# Mutating an antibody Fv against the YcgL domain protein CPS_3517

The target is the YcgL domain-containing protein CPS_3517 from Colwellia psychrerythraea.

Target sequence: MLCAIYKSARKAQTYLFVNKRDDFSSVPEGLMKTFGTPNLVTLINLATKDKLAMADLEKVKKNLIEKGFYLQLPPPQEDLLKEHKAAMAAEKEQGEL

Starting Fv, numbered sequentially along each chain: VH: QVQLVQSGAEVKKPGASVKVSCKASGYTFTLHDTHWVRQAPGQGLEWMGYIEDKSGEAKYHQNFKDRVTMTRDTSISTAYMELSRLRSDDTAVYYCARLQSIGVPPIGLDYWGQGTTVTVSS VL: DIVMSQSPSSLSASVGDRVTITCKSSQSVYDSRAGLDLLAWYQQKPGKSPKLLIYWADSRESGVPDRFSGSGSGTDFTLTISSLQPEDFATYYCQQLYRGLTFGQGTKLEIK

Here is the predicted structure of the unmutated complex.
């Protein structure tokens, strides 16, 4: 499963995934307006990936199939803190074993 | 083909409990939040709460928090809503629905179950 | 809760009419991180489950006829049916998804 990833010029840490390079026909017009000029970051094959650094791989695949695009926003600051606390808790459990 | 199939109609007496099931098919159940919405006869839609897609944690609207329990069994792709201490004004059609989202921003409830009529009468 | 108020509560119209339904929220439903208004419109026919029509205020769900359009931002939103068809007689609900989920009280569209 191939896709193209674009970075937003207007929104920090905001990425748009589409099924085909330069094809935004499946992306709602309102989203394209707020996203701004798409800057190509890379082409990737999702079938060869176990995980993605910034996105849920299974949600990306599902949304590309169902809607033809996936929008990645940066997490809210509070959610980042929750993720940090969860990672610290998991590391503590492994260390105690 | 995305589908949500709910359990059949229920008739209950005041003070009883009801548990409605919602079986999902045609999609990966754990990638979507499952929401519960009810509609009293001749009335509008009332959101009750949901089960989060990854964690399975339930979150309830304040009006139902002390009487409702929402659970799921991911092995059979089924969500459940149980409402206790029933009263006559709990008579309604109860819907399950999946939340569609793209990354963080939610889209809406894109697929709904057929509804389960719960009648509470003495 | 964010209160969603629809207007009118009901209306009568003829096939071919242009119909406008409004929805006002008690506070903004704009998500500045996404750059989107988290507002949806649903159609419900008697005895049927609701059907998603519009999301993010102005985006049409797949399979929804192009005579349905949404507009507005912040607190004020509009659903428009440009040329009413016989199958469009139903009750319409707006819904905010910004903080919790809250439905408007509904607008019943009847044949004149």
């Amino acid at each position: 499963m191939l896709c193209a990833i674009y970075k937003s010029a207007r929104k920090a840490q905001t990425y748009l995934f589409v099924n085909k390079r330069d094809d935004f026909s499946s992306v709602p017009e309102g989203l394209m307006k707020t996203f701004g000029t798409p800057n190509l970051v890379t082409l990737i094959n999702l079938a060869t990936k176990d995980k993605l650094a910034m996105a849920d791989l299974e949600k990306v695949k599902k949304n590309l199939i169902e809607k033809g695009f996936y929008l990645q926003l940066p997490p809210p600051q509070e959610d980042l803190l929750k993720e940090h606390k969860a990672a610290m808790a998991a590391e503590k459990e492994q260390g105690e074993l | 083909q995305v589908q949500l199939v709910q359990s059949g109609a229920e008739v209950k007496k005041p003070g009883a409990s009801v548990k409605v099931s919602c079986k999902a098919s045609g999609y990966t159940f754990t990638l979507h939040d499952t929401h519960w919405v009810r509609q009293a006869p001749g009335q509008g839609l009332e959101w009750m709460g949901y089960i989060e897609d990854k964690s399975g944690e339930a979150k309830y609207h304040q009006n139902f928090k002390d009487r409702v329990t929402m659970t799921r069994d991911t092995s059979i792709s089924t969500a459940y809503m149980e409402l206790s201490r029933l009263r006559s004004d709990d008579t309604a059609v109860y819907y399950c629905a999946r939340l569609q989202s793209i990354g963080v921003p939610p889209i809406g409830l894109d697929y709904w179950g057929q509804g389960t009529t719960v009648t509470v009468s003495s | 809760d964010i209160v969603m108020s629809q207007s009118p509560s009901s209306l009568s119209a003829s096939v071919g009419d242009r119909v406008t339904i409004t929805c006002k929220s008690s506070q903004s439903v704009y998500d500045s991180r996404a750059g989107l208004d988290l507002l949806a419109w649903y159609q419900q026919k008697p005895g049927k489950s609701p059907k998603l029509l519009i999301y993010w205020a102005d985006s049409r769900e797949s399979g929804v006829p192009d005579r349905f359009s949404g507009s507005g931002s912040g607190t004020d939103f509009t659903l428009t049916i440009s040329s009413l068809q016989p199958e469009d007689f139903a009750t319409y609900y707006c819904q905010q998804l910004y903080r919790g989920l809250t439905f408007g009280q509904g607008t019943k569209l009847e044949i004149k």

Every structure and binding effect described here is a computed prediction, not a measurement.

## The VH loops and the VL surface beside them

Benchmarked against the starting baseline, the mutant with VH Q100Y, VH G103Y, VL Y55V and VL D58Q ranks far lower for predicted binding. In the baseline, VH Q100 in CDR-H3 hydrogen-bonds to target K62 and E66, and framework residue VL Y55 rests on target P28. The other two positions only graze the target. The new tyrosines may crowd CDR-H3, but the mutant's placement is too uncertain to tell.

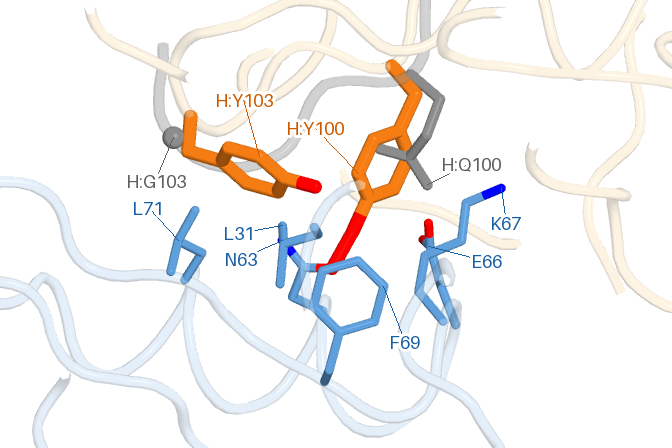
Overlay of VH Q100Y and G103Y near target N63, E66, K67 and F69, with old side chains gray, new ones orange and target residues blue. In every panel, a dashed line is a polar contact in that particular model; the discussion ignores those that don't recur across predictions.

Per the model, VH L31T, Q100W and I107R with VL S59A probably lower affinity sharply, and no reliable pose emerges. Threonine offers less nonpolar surface where VH L31 lies against target E58 and K62. Tryptophan may not fit the polar site of VH Q100, and arginine at VH 107 could repel nearby target K67.

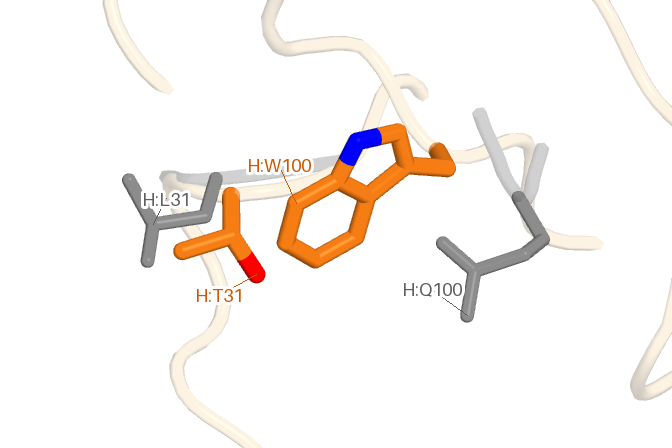
Overlay of the old and new side chains for VH Q100W and L31T.

The combination of VL D31N, D37N, L38F and L101I appears detrimental to predicted binding. None of these CDR-L1 and CDR-L3 positions holds a steady target contact in the baseline, and the mutant's pose is uncertain, so contacts do not explain the loss.

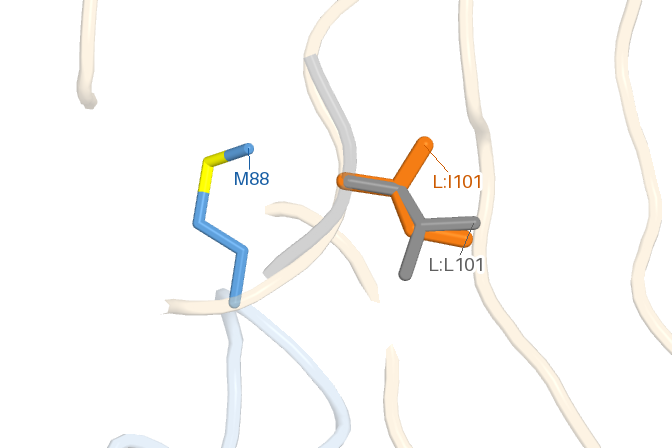
Overlay of VL L101I, with target M88.

With VH L31Y, VH V104L and VL D58S, modelled engagement of the target wanes greatly, leaving no dependable pose. Of the replaced residues, only VH L31 makes substantial contact. A tyrosine ring may be too bulky for its place beside target E58 and K62, though this mutant does not isolate that effect.

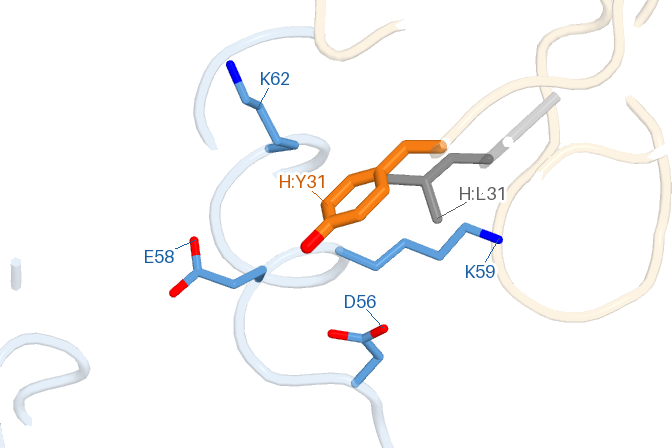
VH L31Y beside target D56, E58, K59 and K62.

Against the baseline, VH G103V with VL W56D, S59W and E61W ranks far lower for computed binding. In CDR-L2, VL W56 covers target L31 and F69, VL S59 meets target P28, and VL E61 forms a salt bridge with target K67. The mutant cannot be placed reliably, plausibly because it puts a charge on a hydrophobic patch while removing a well-paired one.

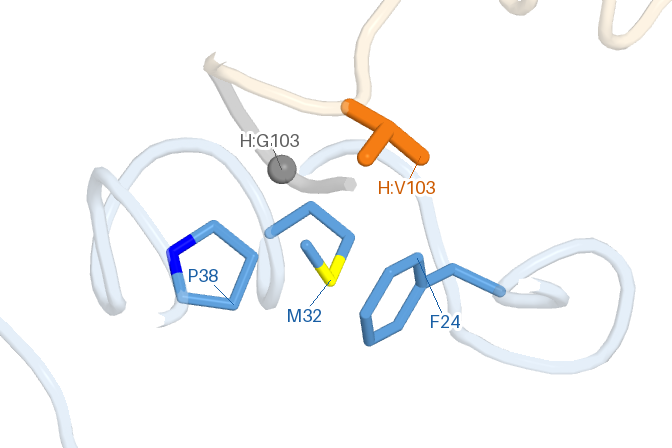
Overlay of VH G103V, with target F24, M32 and P38.

Per the model, VL G35N alone probably lowers affinity by a wide margin. The backbone of this CDR-L1 glycine hydrogen-bonds to target T34, and the mutant has no convincing pose. The loop may need a backbone shape that favors glycine, or may lack room for a side chain.

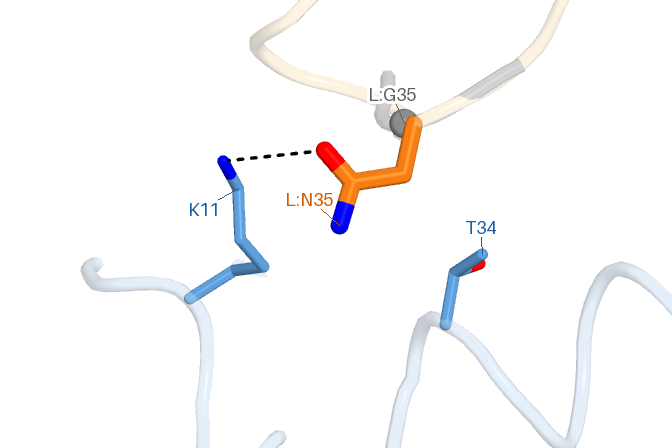
VL G35N near target K11 and T34.

## Around the target helix at K62 and E66

Together, VH H32Y, VH Q100E and VL R99N appear highly detrimental to predicted binding, and the pose becomes uncertain. In the baseline, VH H32 hydrogen-bonds to target K62, while VL R99 has no lasting contact. Glutamate keeps the shape of VH Q100 but swaps its hydrogen-bond donor for a negative charge, which target E66 would likely repel.

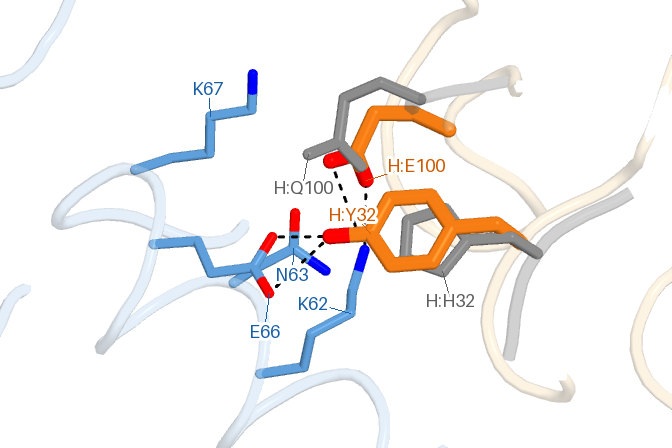
VH Q100E and H32Y with target K62, N63, E66 and K67.

With VH H32Y and VL S59A, R99N and L101I, modelled engagement intensifies. VH Y32 gives up the histidine's hydrogen bond to target K62, but still lies against that lysine and now hydrogen-bonds to target E66. The unfavorable approach of VH D110 to the same glutamate disappears. VL A59 stays on target P28, and the CDR-L3 positions still lack steady contacts.

The tyrosine is a plausible contributor, though it is not isolated. Since VH H32Y and VL R99N are tolerated here, VH Q100E is the likeliest cause of the preceding loss. All four mutations enter the baseline.

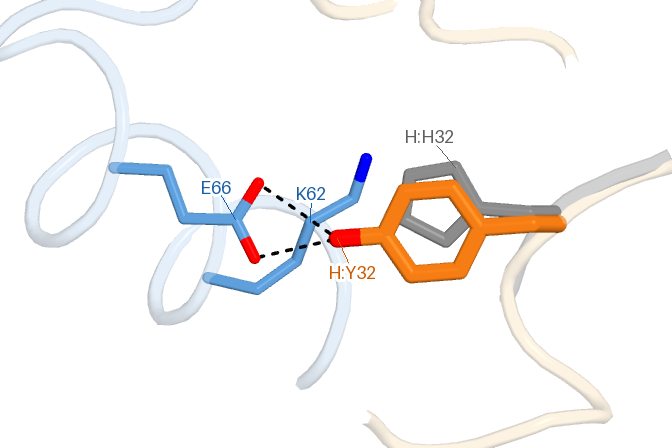
VH H32Y beside target K62 and E66.

## CDR-H3 and CDR-L1 around target L73

Benchmarked against this baseline, the VH V104T, I107L and L109F mutant ranks about equally for predicted binding. Threonine keeps the valine's contact with target L73, VH 107 still only brushes target K67, and VH 109 makes no steady contact. Elsewhere, VH K54 loses its salt bridge to target D56, and VH D110 again approaches target E66. The baseline stays as it is.

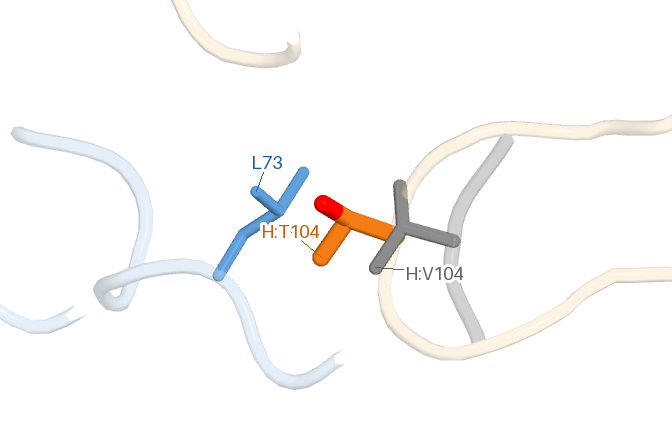
VH V104T beside target L73.

Per the model, VH R98K with VL R33V, A34L and Y55M probably lowers affinity severely. In the baseline, VH R98 pairs with target E66, VL R33 hydrogen-bonds to the backbone of target P74, and VL A34 and Y55 rest on target L73 and P28, respectively. Lysine keeps the charge but has less reach than arginine, and valine has no side-chain donor. Without a trustworthy pose, these remain possible causes.

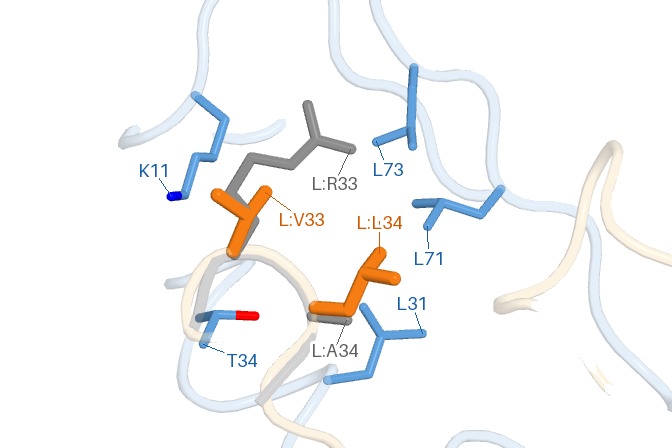
Overlay of VL R33V and A34L, with target K11, L31, T34, L71 and L73.

VH G103I combined with VL R33V, A34W and G35N appears strongly detrimental to computed binding, with no settled pose. The backbone of VH G103 hydrogen-bonds to target N63 in this baseline, and a branched side chain could distort that turn. VL G35N, already damaging alone, may be enough to explain the result.

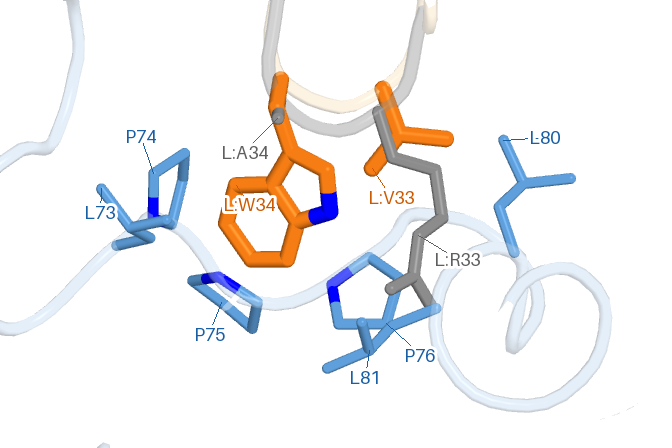
Overlay of VL R33V and A34W, with target L73, P74, P75 and P76.

Predicted engagement by the VL S32E, R33L and D58T mutant falls steeply, and its placement is unreliable. In the baseline, the VL S32 backbone hydrogen-bonds to target K11, while VL R33 reaches target P74 and P76. Losing the arginine and making CDR-L1 more acidic may unsettle this edge of the interface.

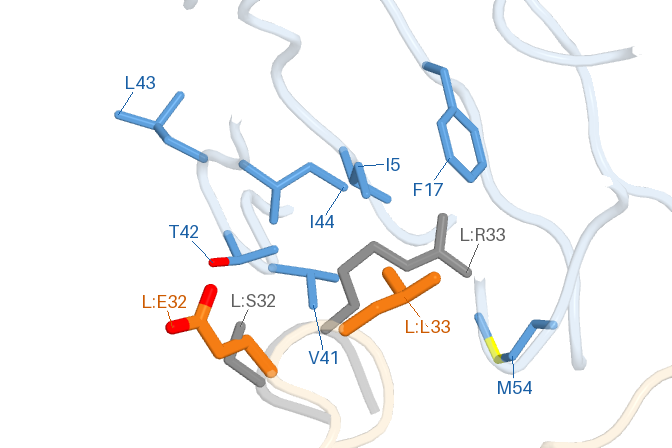
Overlay of VL R33L and S32E, with target I5, F17, V41 and L43.

Compared with the baseline, VH I102L with VL S32D and R33L ranks lower for predicted binding. VH I102 nestles among target N63, K67, F69, Y70 and L71, whereas leucine lies against target K59 and makes a backbone hydrogen bond to target N63. The salt bridges from VH D53 and K54 to target K59 and D56 also break. VL D32 keeps the backbone bond to target K11, and VL L33 trades the arginine's hydrogen bond for packing against target L73 and P74. Isoleucine's branching may suit its site better, although the VL mutations could share the cost.

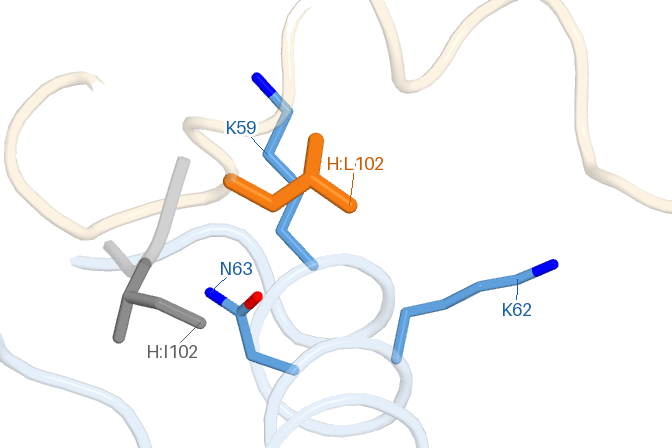
Overlay of VH I102L, with target K59, K62 and N63.

Per the model, VH V104T and I107L with VL D37N probably boost affinity slightly. VH T104 still touches target L73, VH L107 skims target K67, and VL 37 has no steady contact before or after, so the contacts offer no explanation. The same VH pair was neutral alongside VH L109F, which suggests that adding VL D37N or omitting VH L109F makes the small difference. All three mutations are carried forward.

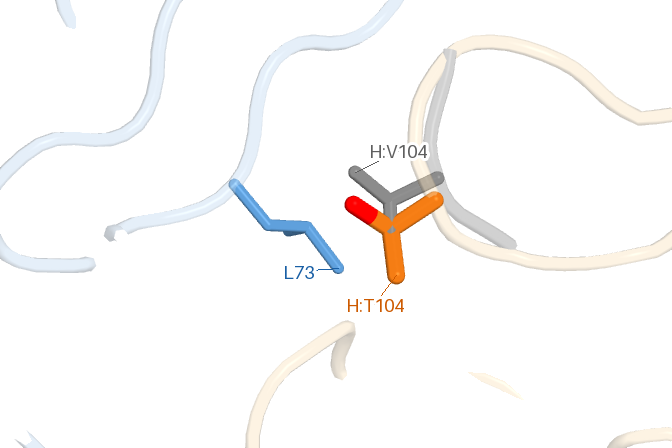
VH V104T and neighboring target L73.

## VH contacts along the target helix and strand

The set VH L31K, Q100H, G103I and L107E appears very detrimental to predicted binding, and no clear pose forms. VH L31 now lies against target E58, K59 and K62, so a lysine there could meet more repulsion than attraction. Histidine may miss the hydrogen bond from VH Q100 to target E66, and isoleucine again adds bulk at VH 103.

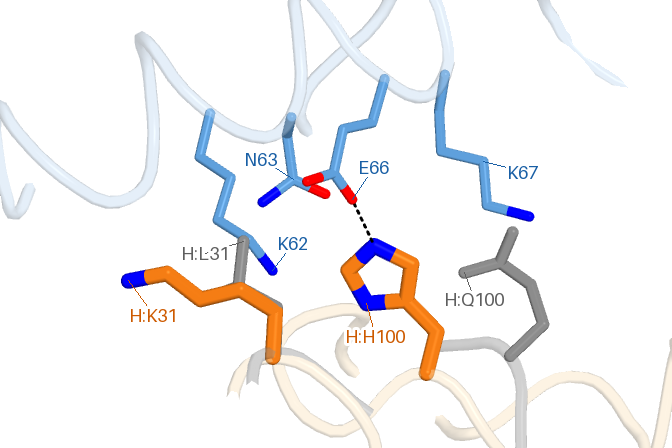
Overlay of VH Q100H and L31K, with target K62, N63, E66 and K67.

With VH P105V alone, modelled engagement intensifies greatly. Proline touches target L71 and L73. Valine keeps only the latter contact, but the VH G103 backbone regains its hydrogen bond to target N63. Removing the proline ring probably lets CDR-H3 settle into a better shape while keeping a small hydrophobic group at the interface. This mutant becomes the baseline.

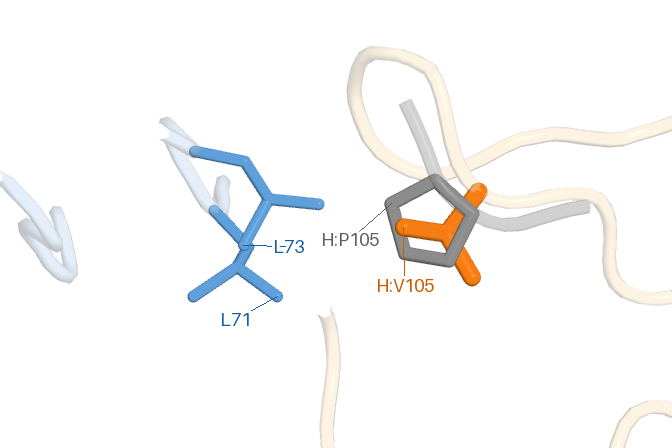
VH P105V beside target L71 and L73.

Benchmarked against it, VH Y32H and L109F with VL D31N and I101P rank about equally for computed binding. VH H32 stays against target K62 but lacks the tyrosine's hydrogen bond to target E66, suggesting that this bond is dispensable here. The other mutated positions make no steady contact. Target K59 gains packing from VH L31 but also comes near the like charge of VH K54. The baseline is kept.

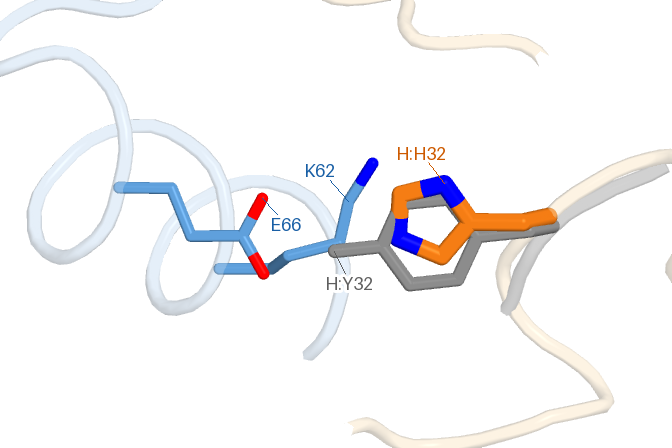
VH Y32H with target K62 and E66.

Per the model, VH Q100H, G103Y, T104Y and V105Y probably lower affinity drastically, leaving the pose unresolved. Three large rings replace a compact stretch that meets target N63 and L73, and the glutamine that bonds to target K62 and E66 is gone. Crowding of CDR-H3 is a reasonable explanation.

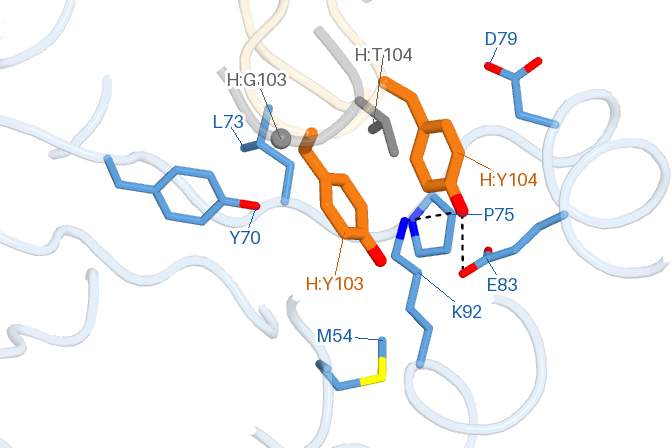
Overlay of VH G103Y and T104Y, with target M54, Y70, L73 and P75.

VH Q100S and S101H with VL W56F and D58L appear detrimental to predicted binding. Serine seems too short to reach target K62 and E66. VL F56 only grazes target P28, where tryptophan covers target P28, L31 and F69, and VL L58 has no steady contact. The pose shifts, and VH H101 gains hydrogen bonds to target E96 and the backbone of target G95. These apparently fail to offset the losses, which include VH I102 leaving target Y70 and VH V105 leaving target L73. The baseline stands.

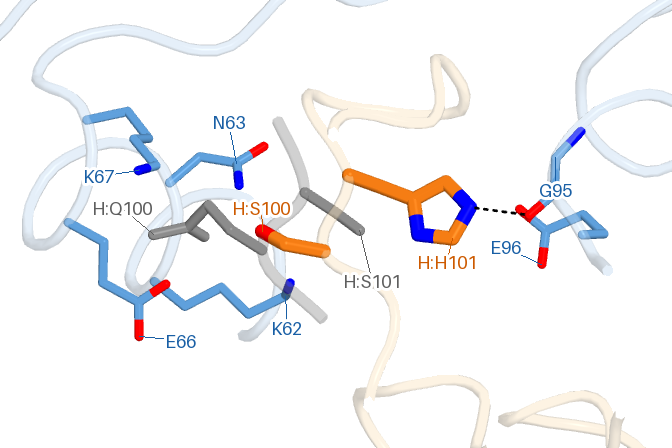
VH S101H and Q100S with target K62, N63, E66, G95 and E96.

## The interface as a whole

The best design is the baseline established by VH P105V, and it ranks far above the start for predicted binding. It carries VH H32Y, V104T, P105V and I107L, with VL D37N, S59A, R99N and L101I.

Final Fv: VH: QVQLVQSGAEVKKPGASVKVSCKASGYTFTLYDTHWVRQAPGQGLEWMGYIEDKSGEAKYHQNFKDRVTMTRDTSISTAYMELSRLRSDDTAVYYCARLQSIGTVPLGLDYWGQGTTVTVSS VL: DIVMSQSPSSLSASVGDRVTITCKSSQSVYDSRAGLNLLAWYQQKPGKSPKLLIYWADARESGVPDRFSGSGSGTDFTLTISSLQPEDFATYYCQQLYNGITFGQGTKLEIK

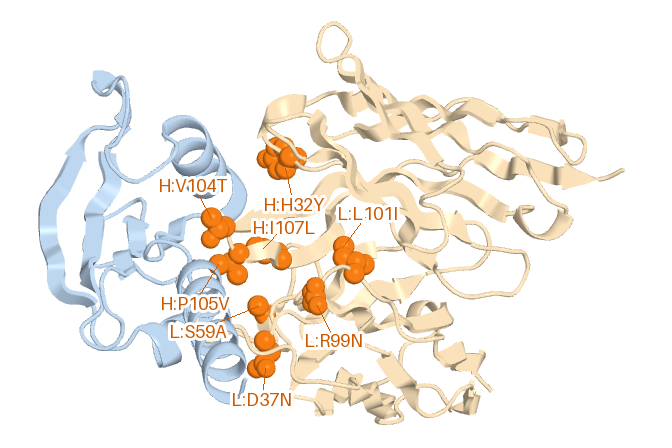
The final complex, with the target pale blue, the binder pale orange and side chains that differ from the start as orange spheres.

The predictions favor a compact CDR-H3, with isoleucine at VH 102 against target N63, K67 and F69 to L71. Glycine at VH 103 joins VH S101 in backbone bonding to target N63. Valine in place of proline at VH 105, beside target L73, is the only gain traced to a single mutation.

Along the charged target helix, they favor glutamine at VH 100 for target K62 and E66, leucine at VH 31, and tyrosine or histidine at VH 32. Complementary charges surround these contacts: VH R98 with target E66, VH D53 with target K59, VH K54 with target D56, and VL E61 with target K67.

On the VL side, they favor a large aromatic, VL W56, over target P28, L31 and F69, with VL Y55 alongside. CDR-L1 fares best with arginine at VL 33 for the target P74 backbone and glycine at VL 35.

The predictions argue most directly against VL G35N. They also disfavor replacing VH Q100, enlarging VH G103, shrinking VL W56 and making VL 33 hydrophobic, although each of those lessons comes from mutants with several changes at once.